# Side-chain preferences of a minibinder against a Thermoprotei CYTH domain-containing protein

A leucine on one of the target's β-strands, covered by hydrophobic side chains from the binder, marked the centre of the site examined here. Around it lay other nonpolar strand residues, several acidic groups and the lysines of neighbouring loops. The target was a CYTH domain-containing protein from Thermoprotei, possibly one domain of a longer chain, and the binder was a helical minibinder of 63 residues.

Target sequence: MEPIELEAKFRCNNIDALREKLQHLKAIYLDKVLMVDVYFQHPCRDFRATDEALRVRYLKSQEKREALVEMTYKGPRGEGWVKTRVELGVVVDNFDSLLTILKKLGFHEVARIKKDREFYLFNGVEVSLDKVEDLGSFVELEDKGAGEEGIKKVAETLGLKELVPETYLELYLRKQRSVIE

Starting binder sequence: MTDEEKAEKIYDFLQKLNGGLLTEERYRELIELAESIEDEDKRKENIAAIKFVYEFSQLRHRN

Modelled complex:
Amino acid sequence: MEPIELEAKFRCNNIDALREKLQHLKAIYLDKVLMVDVYFQHPCRDFRATDEALRVRYLKSQEKREALVEMTYKGPRGEGWVKTRVELGVVVDNFDSLLTILKKLGFHEVARIKKDREFYLFNGVEVSLDKVEDLGSFVELEDKGAGEEGIKKVAETLGLKELVPETYLELYLRKQRSVIE
Amino acid sequence: MTDEEKAEKIYDFLQKLNGGLLTEERYRELIELAESIEDEDKRKENIAAIKFVYEFSQLRHRN
Repeated sequence: MEPIELEAKFRCNNIDALREKLQHLKAIYLDKVLMVDVYFQHPCRDFRATDEALRVRYLKSQEKREALVEMTYKGPRGEGWVKTRVELGVVVDNFDSLLTILKKLGFHEVARIKKDREFYLFNGVEVSLDKVEDLGSFVELEDKGAGEEGIKKVAETLGLKELVPETYLELYLRKQRSVIE
Repeated sequence: MTDEEKAEKIYDFLQKLNGGLLTEERYRELIELAESIEDEDKRKENIAAIKFVYEFSQLRHRN
């Protein structure tokens, strides 16, 4: 069975206020991490045209010494404001080796996105509070058993209104183009 | 214990972890409690939450 990611993203003007609301609602705190996401382009397929992504993520908890490295493939997005896409991931032991392997195979690095993320579980939805370097602050809601309706209900409860249909990669590349121009 | 009381006990435990390690022993105790919930939907929701927190905790606390 291929894993399907169900998620929505919103702009958040005040992460601290949202954190306080989650705490008041007694959401389950999970971790607070620094992430470095490296995105690759396939040597022969245009991932922008196919709406695919390959990401290598270095993830380090602020409270734990051990880092985690993940490689994730993301398939094309479905329609709707709660996005569906195939997501296949593996844990990898060595960040630098994985990057080197991909480069030797002809993949090209197209972005590096740094963010601080806080994770909560609330009513079957993973709530991520993101401060993304150079892109601003966001909230992501990912289904962990509540379904599309659960995501919508959590968004309403948290007062989330400014939907962001773009991925972080799309926002990064748009901003990079704007700086050049 | 009612289904509601079981769900509340599970939730309170997971919340009090506050990002800490969910040990295999505690995971099994919580799953046993959740499996005793009579309402199928409530049972599934609680099991899913426990499994997610366990997998998240195990991955984030790796040695």

All structures and binding outcomes described here came from computation, and none from experiment.

In the starting model, binder helix 1 presented Tyr11, Leu14 and Gln15 to target Lys26 and Ile28, and binder Gly19, in the following loop, hydrogen-bonded to the backbone of target Tyr29. Helix 3 covered the central leucine, target Leu30, with Phe52, Val53 and Phe56, then continued towards target Asp31, Leu68 and Lys64. At each step, one substitution was made in the parent, meaning the best design up to that point, and the two were compared.

## The binder's tail and the strand around target Ile28

The first step, N63R at the binder's C-terminus, left predicted binding essentially unchanged. Asn63 had only grazed target Glu66, and arginine made similarly marginal contact with target Glu66 and Asp93. A positive charge complements such acidic neighbours, but the approach was probably too loose to matter. The starting design remained the parent.

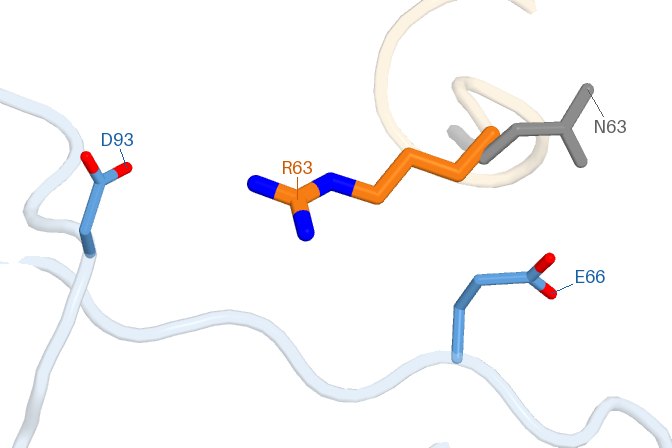
The N63R substitution near target Glu66 and Asp93, with the old side chain in gray, the new one in orange and target residues in blue. These views use one predicted model apiece and draw its polar contacts as dashes; the text goes by what most predictions agree on, which may be fewer bonds.

In helix 1, Y11N was predicted to improve binding. Like the tyrosine it replaced, Asn11 hydrogen-bonded to the backbone of target Lys26 and rested against target Ile28. A small amide could evidently do the work of the large phenol, although the matching contacts did not explain the gain. Asn11 was carried forward.

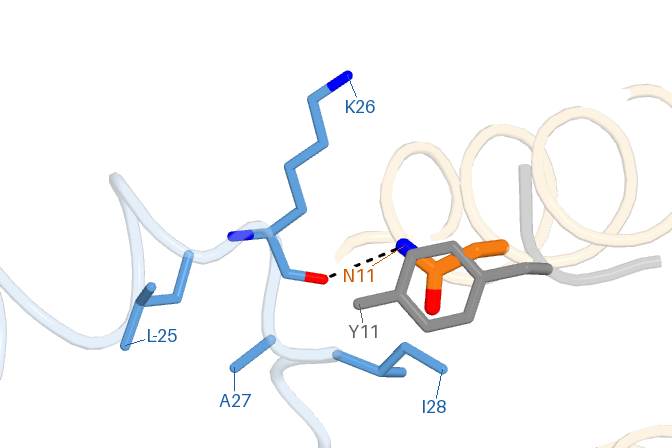
The Y11N substitution beside target Leu25, Lys26, Ala27 and Ile28.

G19E, in the loop after helix 1, scored far below the parent and was discarded. The backbone of Gly19 had formed hydrogen bonds with the main chain of target Tyr29 and with target Lys64, whereas the variant could not be placed reliably on the target. Glycine permits close approaches and backbone angles that other residues resist, so glutamate may have disrupted the loop's fit against the strand.

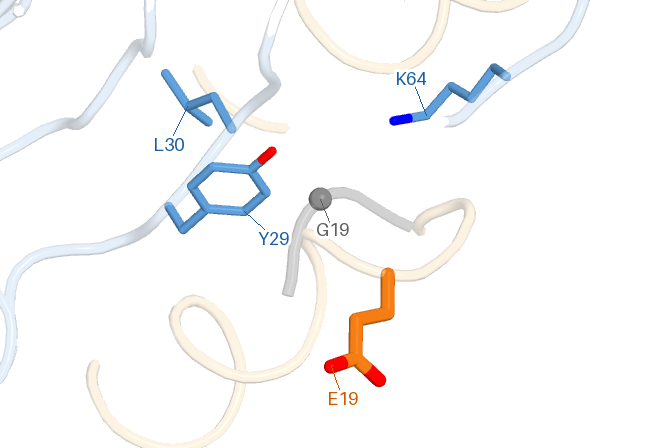
The G19E variant laid onto the parent's pose, with target Tyr29, Leu30 and Lys64.

## The flanks of the hydrophobic patch

Predicted binding was about the same after L59I, late in helix 3. Binder Leu59 had leaned on target Leu68, which the β-branched isoleucine scarcely reached, and binder Asn63 lost the contact it made in the parent with target Glu66. These peripheral interactions appeared to contribute little, and the parent was retained.

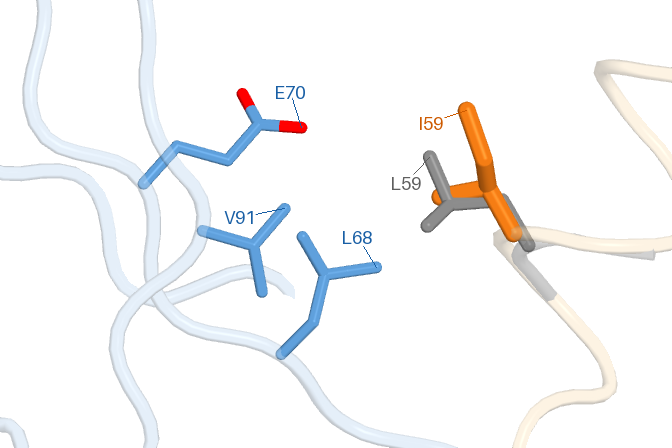
The L59I substitution facing target Leu68, Glu70 and Val91.

The calculation strongly disfavored A49F, further back along helix 3. Ala49 had just brushed target Leu121, while phenylalanine spread across target Leu121, Asn123 and Gly124. Elsewhere, however, binder Asn11 lost its packing against target Ile28, and binder Phe52 parted from target Glu126. The bulky ring may have levered the binder out of position, gaining local contact at the expense of the overall fit. Alanine was kept.

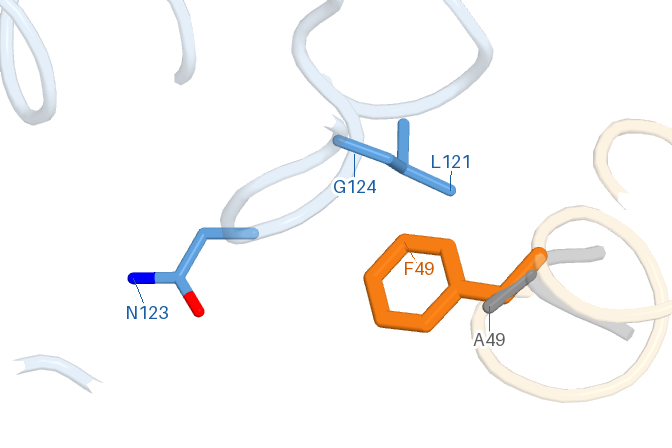
The A49F substitution with target Leu121, Asn123 and Gly124.

On helix 1, Q15E was predicted to diminish binding severely and was also rejected. Gln15 had lain against target Lys26, but the glutamate variant yielded no trustworthy bound arrangement. Charge pairing alone would have suggested a benefit beside a lysine. One possible reason for the loss was the cost of stripping water from a carboxylate close to nonpolar target Ile28, though no reliable contacts were available to check this.

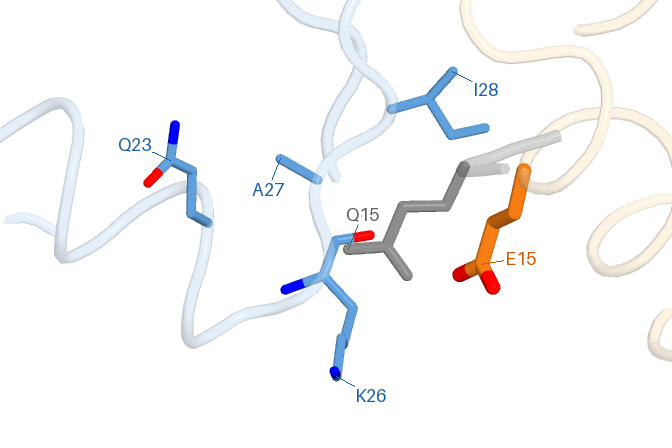
The Q15E substitution near target Gln23, Lys26, Ala27 and Ile28.

## Helix 3 across the target's strands

F52L was predicted to impair binding. Phe52 had sat among target Leu30, Leu121, Glu126 and Lys144, and leucine kept these neighbours except Glu126. The hydrogen bond from binder Gly19 to target Tyr29 also disappeared, as did the packing of binder Asn11 and Asn63 against target Ile28 and Glu66, respectively. A new backbone hydrogen bond from binder Leu59 to target Lys64, and new packing of binder Arg60 against target Asp31, did not compensate. Such scattered changes suggested that the ring helped to seat the whole binder, and Phe52 stayed.

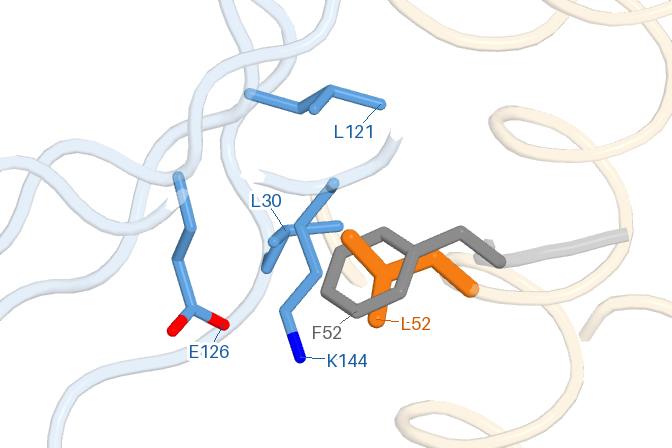
The F52L substitution among target Leu30, Leu121, Glu126 and Lys144.

L59F scored level with the parent and was not adopted. Phenylalanine met target Leu68 as leucine had, while binder Asn63 again lost contact with target Glu66. Together with the isoleucine result, this implied that binder position 59 accepted hydrophobic side chains of different shapes without rewarding extra size.

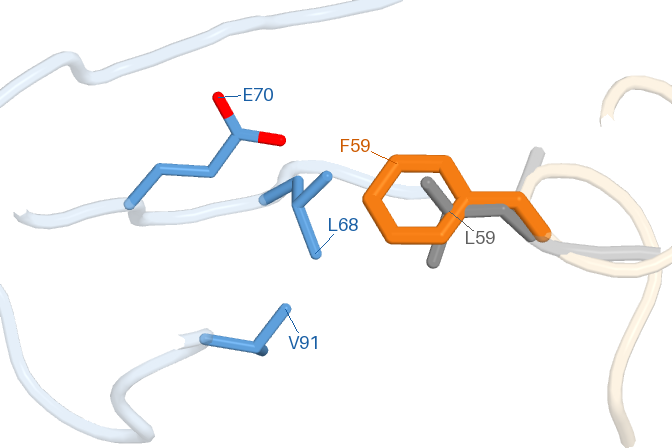
The L59F substitution facing target Leu68, Glu70 and Val91.

At the adjacent position, R60M was predicted to boost binding. Arg60 had formed a salt bridge with target Asp31 and lain against the target's own Leu59. Methionine gave up the salt bridge but kept the leucine contact, and binder Asn63 gained a backbone hydrogen bond to target Glu66. Exposed salt bridges often yield little net energy because both charges are already well hydrated, so a flexible nonpolar chain may have suited this spot better. The adjustment at the tail could also have helped. This variant became the parent.

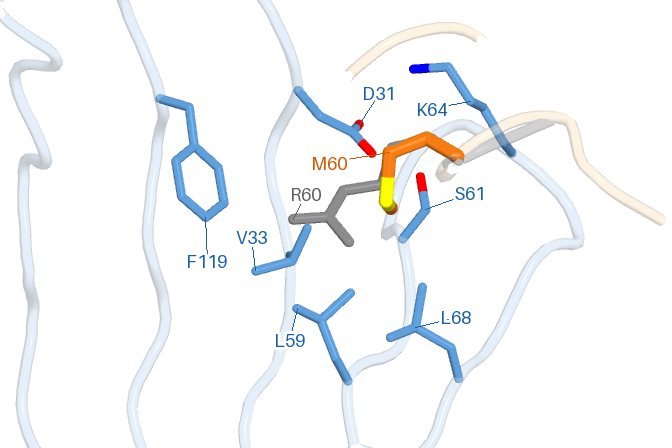
The R60M substitution with surrounding target residues, including Asp31, Val33, Leu59 and Ser61.

Predicted binding was sharply reduced by F52M, which was dropped. Methionine reached the same target residues as phenylalanine, namely Leu30, Leu121, Glu126 and Lys144, and only the distant hydrogen bond between binder Asn63 and target Glu66 was lost. The contacts did not account for so large a decline. As with leucine, the missing feature may have been a flat, rigid ring.

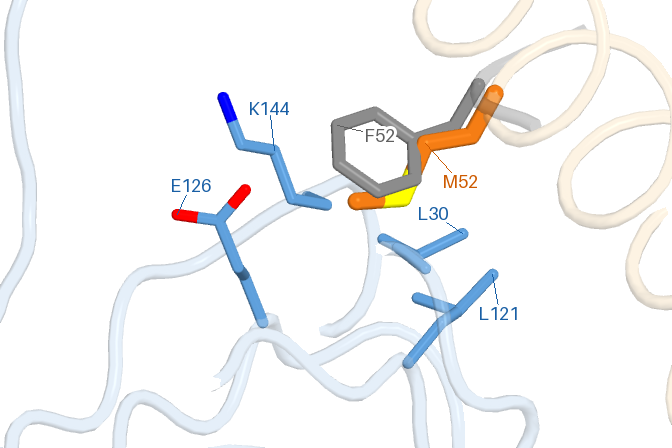
The F52M substitution among target Leu30, Leu121, Glu126 and Lys144.

## Helix 1 beside target Lys26

The calculation favored Q15V. Where glutamine had packed only against target Lys26, valine engaged both Lys26 and Ile28, and binder Asp12 acquired a salt bridge with that lysine. Read alongside Q15E, this suggested that position 15 suited a compact nonpolar group lying against the isoleucine and the hydrocarbon stem of the lysine, whose charge could be met from another position. Val15 was carried forward, even though binder Asn63 lost its hydrogen bond to target Glu66.

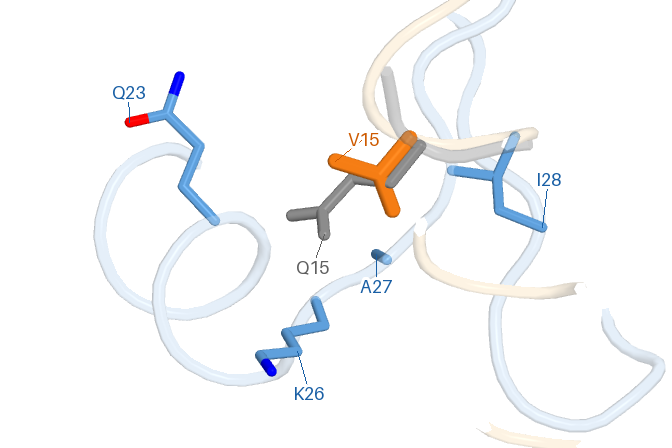
The Q15V substitution near target Gln23, Lys26, Ala27 and Ile28.

## The charged rim and target Ile28

N63Q made no appreciable difference to predicted binding. Asn63 had rested against target Glu66 in this parent, and the longer glutamine only skimmed it. As in the arginine step, the terminal side chain seemed to have little influence, and asparagine was retained.

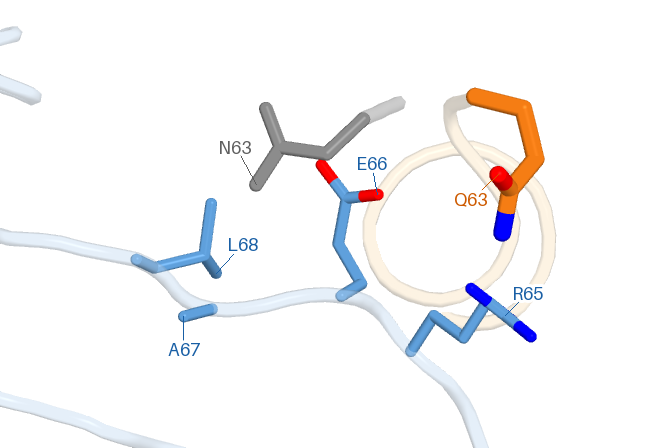
The N63Q substitution beside target Arg65, Glu66, Ala67 and Leu68.

With F52H, predicted binding was again unchanged. Histidine lost phenylalanine's contact with target Leu30, stayed against target Leu121 and Lys144, and formed a hydrogen bond to target Glu126. Its tolerance, where leucine and methionine had been disfavored in earlier parents, pointed to a preference for a planar aromatic ring, with the polar bond perhaps offsetting the lost hydrophobic contact. The parent kept Phe52.

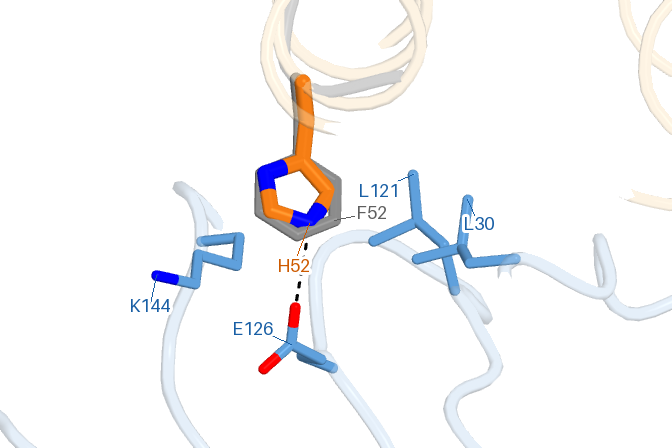
The F52H substitution among target Leu30, Leu121, Glu126 and Lys144.

H61F, at the end of helix 3, scored about the same as the parent and was not taken up. Both rings lay against target Lys64, which suggested that the polar atoms of histidine were not essential to this contact.

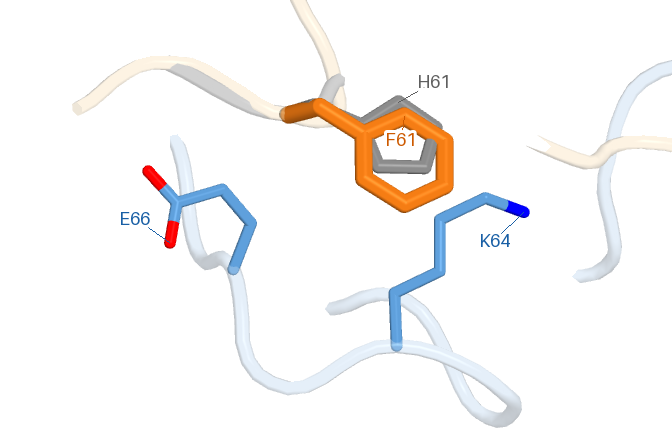
The H61F substitution with target Lys64 and Glu66.

In helix 1, L14I scored below the parent. Isoleucine still touched target Ile28, as leucine had, but neighbouring binder Val15 lost its contact with target Lys26. Because the two side chains are isomers, shape was the likely cause: branching next to the backbone may have shifted the helix against the strand. Leu14 was retained.

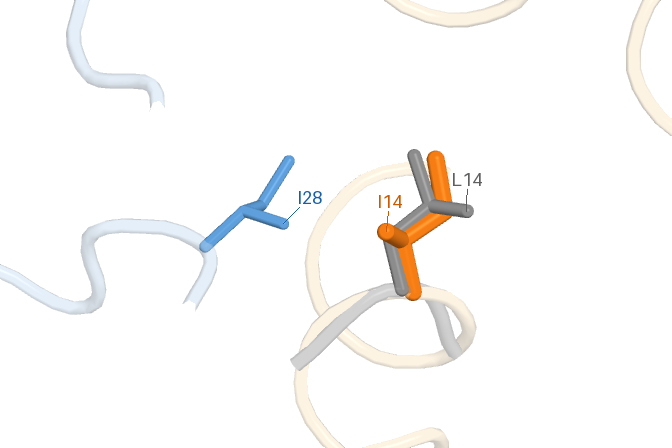
The L14I substitution against target Ile28.

## The interface as a whole

The best design combined Y11N, Q15V and R60M. It scored far above the starting design in predicted binding, and its interface was modelled with confidence.

Final binder sequence: MTDEEKAEKINDFLVKLNGGLLTEERYRELIELAESIEDEDKRKENIAAIKFVYEFSQLMHRN

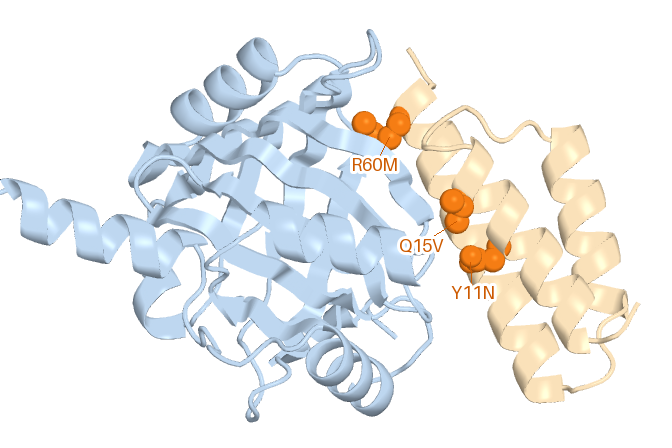
The final complex, with the target in pale blue, the binder in pale orange and the side chains that differ from the start as orange spheres.

Along target Lys26 to Tyr29, the predictions favored a compact binder surface. This comprised a small hydrogen-bonding amide at position 11, an aspartate at 12 to meet target Lys26, leucine at 14 and valine at 15 against target Ile28, and glycine at 19 for backbone pairing with the strand.

On helix 3, they favored an aromatic ring at position 52, either phenylalanine or histidine, a small residue at 49, and methionine over arginine at 60, where it finally lay against target Leu59 and Ser61. Binder Val53 and Phe56 completed the hydrophobic cover of target Leu30, although neither was varied. Binder positions 59, 61 and 63 tolerated the alternatives tried.

The changes to avoid, according to the calculation, were glutamate at binder position 15 or 19, a bulky ring at 49, leucine or methionine in place of the ring at 52, and β-branched isoleucine at 14.